A tryptophan on a helix of a bacterial replication protein sat in the middle of the site we will look at, with a second helix alongside. That protein was our target, and the binder was a nanobody. Every structure and binding outcome here came from computation, and none was measured.

The target: MNSEPSLTSTSAPALPIHWIESLFQRMTFAYGAKFADQWKGIDPDGLKRHWAEKLAGLTGEQLKAGVAKLDTLDWPPSLPQFIRLCKPTVEAVAAYYEALAGIEARKRGEMGKWSHPAIFWAATPMAYDFDQMTYSQIKHRWERALDEQLDKGEWRDIPKPVLALPEPGKTGLSREKAAQLVKDYGAEGVVKSATSKTDHKHWAKKIKARQKRGDKSLTLIQIKFADEALVGADA

The starting nanobody: QLQLVESGGGLVQAGGSLRLSCTASNSYYVMGWFRQGPGKEREFVAYINVIFDGEYYADSVKGRFTISRDNAKNTLYLQMNSLKSEDTAVYYCAASTSLRNDDFNVWGKGTRVTVSS

Numbering ran sequentially along each chain, with no antibody scheme, making that target tryptophan W19. In each round, substitutions were made in the parent, meaning the best design up to then.

## Round 1: N49I

The binder's N49, which rested against the target's W19, became isoleucine. The N49I variant was predicted to lose affinity and was set aside. It could not be placed reliably on the target, so we had no contacts to explain why.

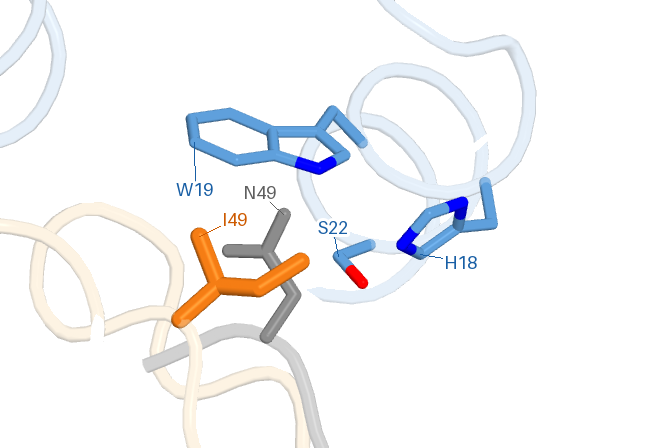
N49I near target H18, W19 and S22, with the old side chain gray, the new one orange and target residues blue. These views use one predicted model apiece and draw its polar contacts as dashes; only those that persist from model to model count as bonds in the text.

## Round 2: R100K and D102M

Here two binder residues changed: R100, which touched target A56 and hydrogen-bonded to its backbone, and D102, which lay against target W19. In the model, the variant engaged the target more strongly than the parent did, and both substitutions were kept.

The binder shifted, with K100 only grazing target A14 and M102 against W19. Methionine plausibly suited the tryptophan ring better than a charged aspartate, but neither substitution was tested alone.

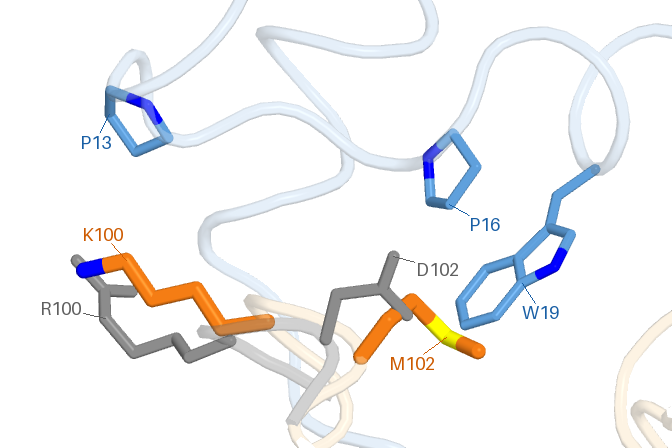
R100K and D102M near target P13, P16 and W19, with the old binder laid onto the new pose.

## Round 3: G54L

Leucine replaced the binder's G54, which had only brushed target S22. In the G54L variant, the predicted interaction was roughly preserved, and the parent stayed.

L54 reached target H18 and W19, but binder Y56 lost its hold on W19 and the H18 backbone, and binder F52 left target L15. The gains and losses may have cancelled.

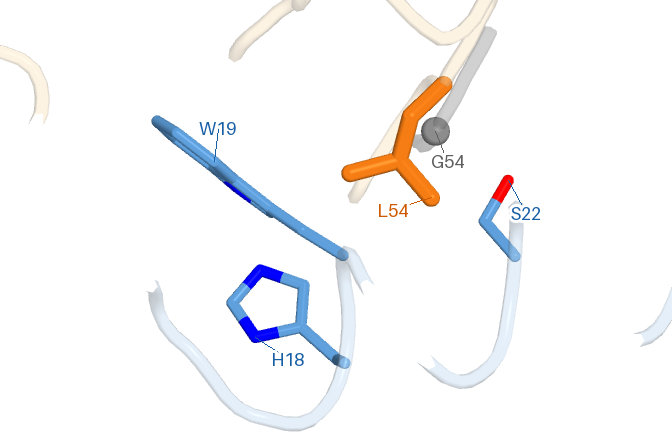
G54L beside target H18, W19 and S22.

## Round 4: Y56T

The binder's Y56 lay against target H18 and W19, with hydrogen bonds to S22 and the H18 backbone. The Y56T variant probably bound less strongly, according to the prediction, and was dropped. T56 managed only a hydrogen bond to H18, suggesting that a short polar side chain could not replace the ring's broad surface.

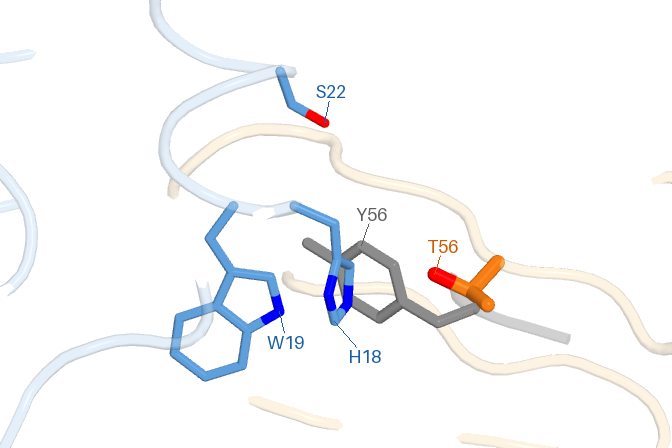
Y56T with target H18, W19 and S22.

## Round 5: V30Y

Next, the binder's V30, another neighbor of target W19, became tyrosine. Think of V30Y as a predicted downgrade to binding; valine stayed.

Y30 still touched W19, but the binder moved and its Y29 lost a hydrogen bond to the backbone of target E61. The larger side chain may have crowded this spot.

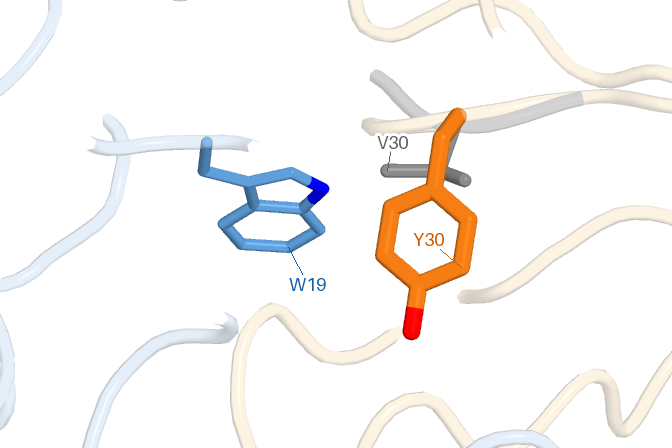
V30Y beside target W19, with the old binder superimposed on the new pose.

## Round 6: M31I

The binder's M31 had no consistent contact with the target. When M31I was compared with the parent, its computed binding was judged better, and it was carried forward.

I31 made no consistent contact either. However, the binder resettled, bringing its F34, Y47 and M102 against target P5, L7 and T8, respectively. The effect was presumably indirect, perhaps through the way isoleucine supported the neighboring binder loop.

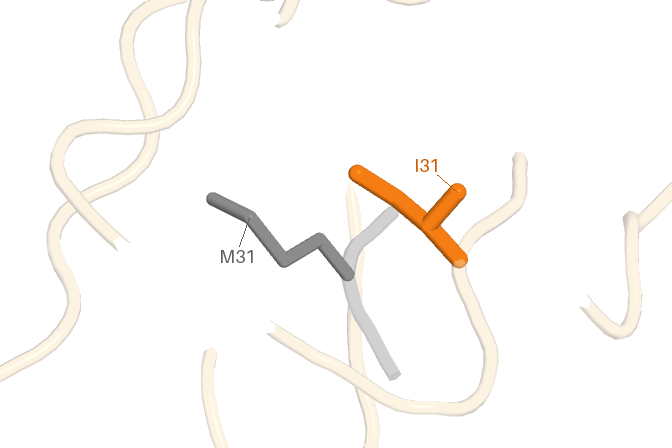
M31I, with no target residue close enough to draw.

## Round 7: M102P

By now the binder's M102 lay against target L7 and T8, and proline took its place. The M102P variant lost predicted affinity and was discarded.

P102 touched the same residues, so the contacts did not explain the result. Proline restricts the backbone, which may have suited this loop poorly.

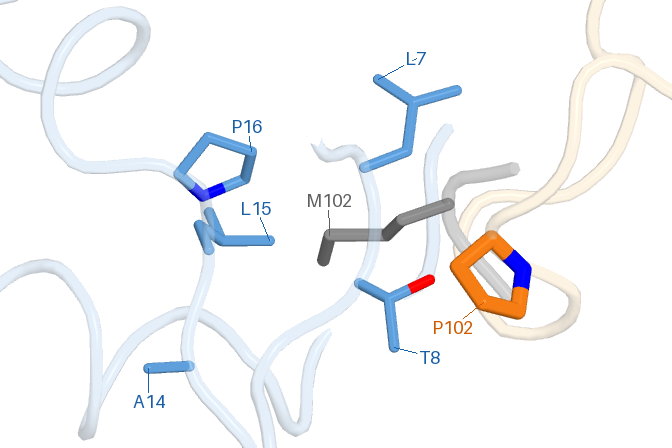
M102P among target L7, T8, A14, L15 and P16.

## Round 8: L99T

The binder's L99, spanning target W19 and G60, became threonine. The modelled L99T variant engaged the target less strongly than the parent did, so leucine remained.

T99 merely skimmed target L15, L58, T59 and G60, while binder I51 and M102 lost contact with target G60 and T8, respectively. Threonine was probably too short and polar to fill the space between the helices.

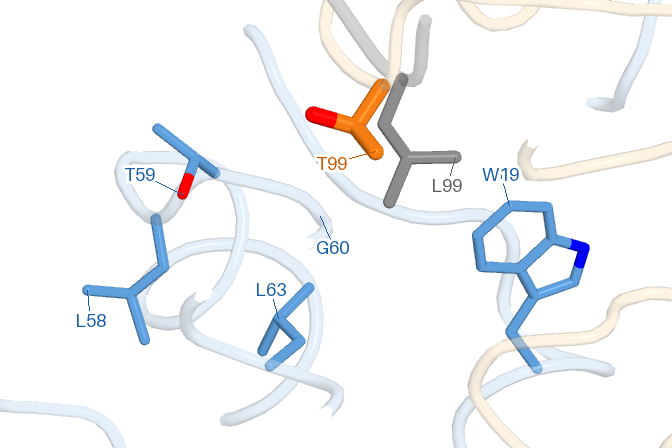
L99T near target W19, L58, T59, G60 and L63.

## Round 9: S96I

Isoleucine replaced the binder's S96, which made no lasting contact with the target. In the S96I variant, the predicted interaction was strengthened, giving us a new parent.

I96 only just reached target L7, and as the binder shifted it lost contacts with target G60 and T8. Nothing in those contacts clearly accounted for the improvement.

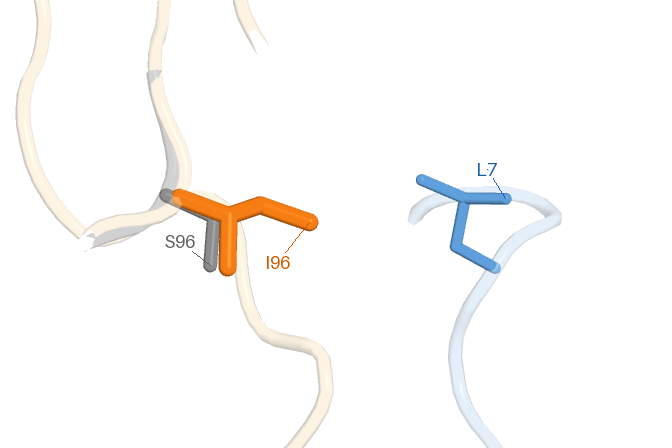
S96I near target L7, with the old binder laid onto the new pose.

## Round 10: Y56G

In this parent, binder Y56 leaned on target H18, and glycine removed its side chain altogether. The Y56G variant was expected to bind far less strongly and was dropped.

G56 kept no stable contact, and binder Y47 lost a hydrogen bond to target W19. Losing the ring likely mattered, and glycine's flexibility may have added to the cost.

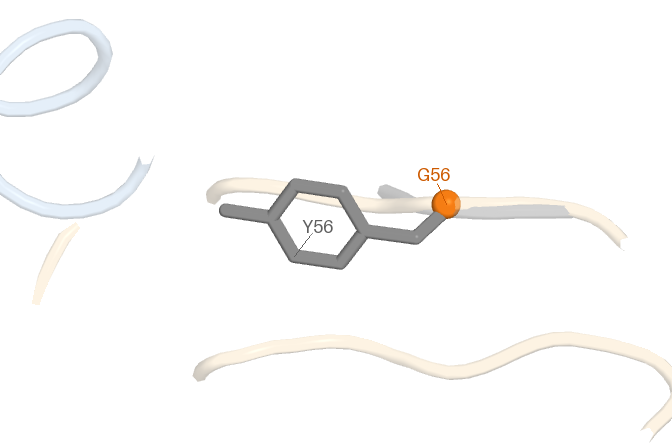
Y56G, with the old binder overlaid on the new pose and no target residue near enough to draw.

## Round 11: Y56F

Phenylalanine removed just the hydroxyl from that same binder tyrosine beside target H18. Think of Y56F as about neutral for predicted binding; the parent kept its tyrosine.

F56 still rested on H18. Taken with threonine and glycine, this suggested that the aromatic ring mattered more than the hydroxyl.

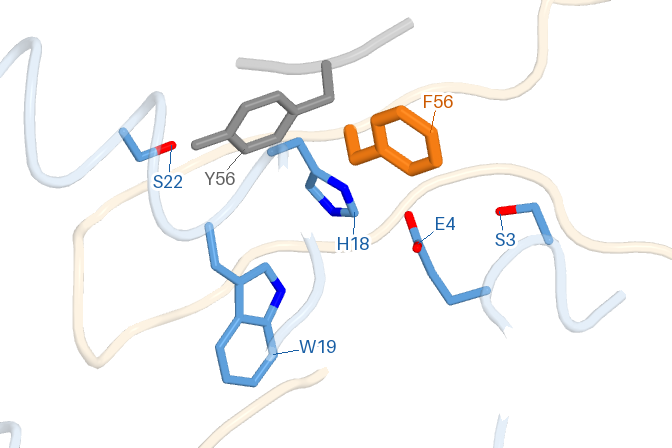
Y56F with target S3, E4, H18, W19 and S22.

## Round 12: V30A

The binder's V30, still touching target W19, now became alanine. Against the parent, the computed binding of V30A was judged better, and the substitution was kept.

A30 held the W19 contact, while binder I51 gained target W19 and G60, and binder F52 gained target S22. A smaller side chain may have let its neighbors settle closer, which also fitted the loss with tyrosine.

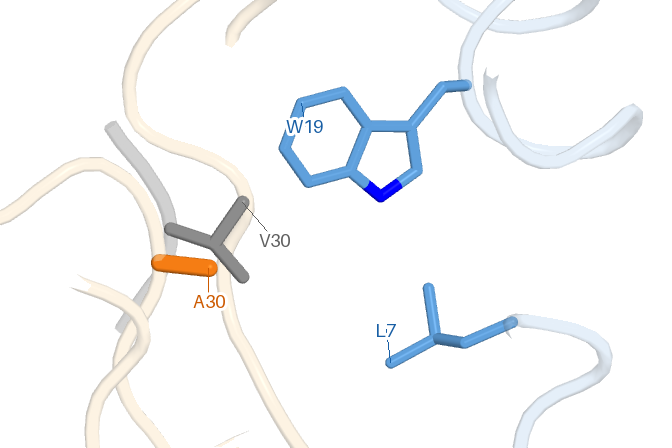
V30A near target L7 and W19.

## Round 13: N49W and F52T

These substitutions changed binder N49, against target W19, and binder F52, nestled among target L15, W19, S22, L23, L63 and V67. The variant suffered a large loss of predicted affinity and was set aside.

W49 still touched W19, but binder A30 and I51 no longer did. T52 hydrogen-bonded to S22 and reached only that residue and L23. Crowding by tryptophan, an underfilled hydrophobic pocket, or both could have been responsible.

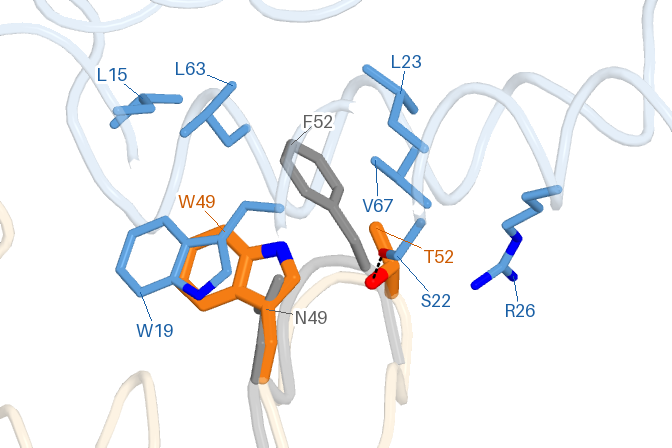
N49W and F52T among target L15, W19, S22, L23, R26, L63 and V67.

## Round 14: F52L and D53T

The binder's F52, in that same pocket, changed along with its D53, which formed a salt bridge to target R26. In the prediction, this variant engaged the target far less strongly than the parent did, and neither substitution was kept.

L52 reached only target W19 and L23, and T53 scarcely met S22 and R26. Reduced packing and the lost charge pair were both plausible causes, which this round could not separate.

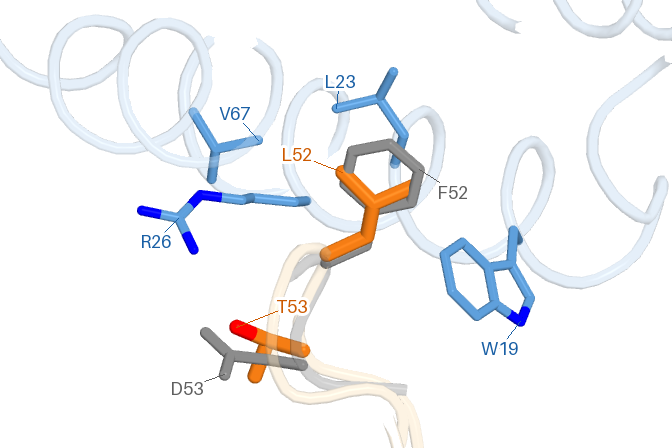
F52L and D53T near target W19, L23, R26 and V67, with the old binder laid onto the new pose.

## Round 15: Y29F

The binder's Y29 lay across target G60, E61 and K64, hydrogen-bonding to the side chain and backbone of E61. In the Y29F variant, the computed interaction was essentially preserved, and the parent stayed.

F29 covered the same residues without the hydrogen bonds. Those bonds may have added little, as often happens where water competes for them.

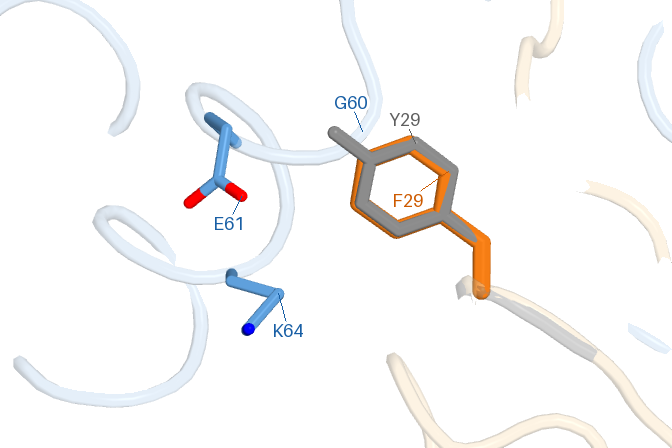
Y29F beside target G60, E61 and K64, with the old binder superimposed on the new pose.

## Round 16: F52Y and L99I

Binder F52, in its pocket between the helices, gained a hydroxyl, while binder L99, against target W19 and G60, became isoleucine. The variant was predicted to bind far less strongly and was discarded.

No trustworthy placement emerged, so contacts offered no explanation. A buried hydroxyl or altered branching might have spoiled the fit, but neither could be singled out.

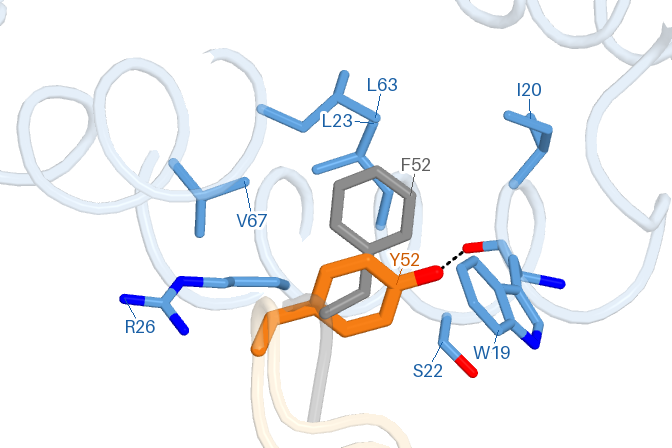
F52Y among target W19, I20, S22, L23, R26, L63 and V67.

## The best design and what the target favored

The best design was the parent from round 12, carrying V30A, M31I, S96I, R100K and D102M. Its predicted binding was far better than that of the starting nanobody, and its interface was modelled with confidence.

Its sequence: QLQLVESGGGLVQAGGSLRLSCTASNSYYAIGWFRQGPGKEREFVAYINVIFDGEYYADSVKGRFTISRDNAKNTLYLQMNSLKSEDTAVYYCAAITSLKNMDFNVWGKGTRVTVSS

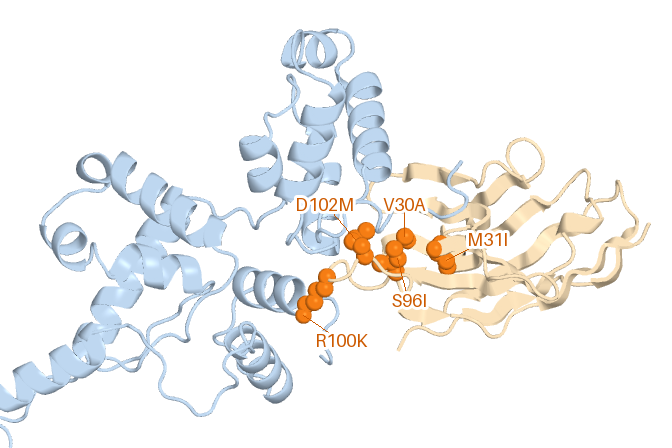
The whole final complex, with the target pale blue, the binder pale orange and side chains that differ from the start as orange spheres.

So what did this target want? The predictions favored a largely nonpolar collar around its W19, formed by binder A30, Y47, N49, I51, F52, Y56, L99 and M102. On the binder, they favored a small side chain at 30, an aromatic ring at 56 against target H18, and leucine at 99 between the helices. Either tyrosine or phenylalanine served at 29, and isoleucines at 31 and 96 seemed to help indirectly. Phenylalanine in the pocket at 52, aspartate at 53 facing target R26, and K100 with M102 were also favored, though only on the evidence of paired substitutions.

The binder changes to avoid, by these predictions, were bulk at 30, isoleucine at 49, loss of the ring at 56, a short polar residue at 99 and proline at 102. Every pair of substitutions that disturbed F52 also fared far worse.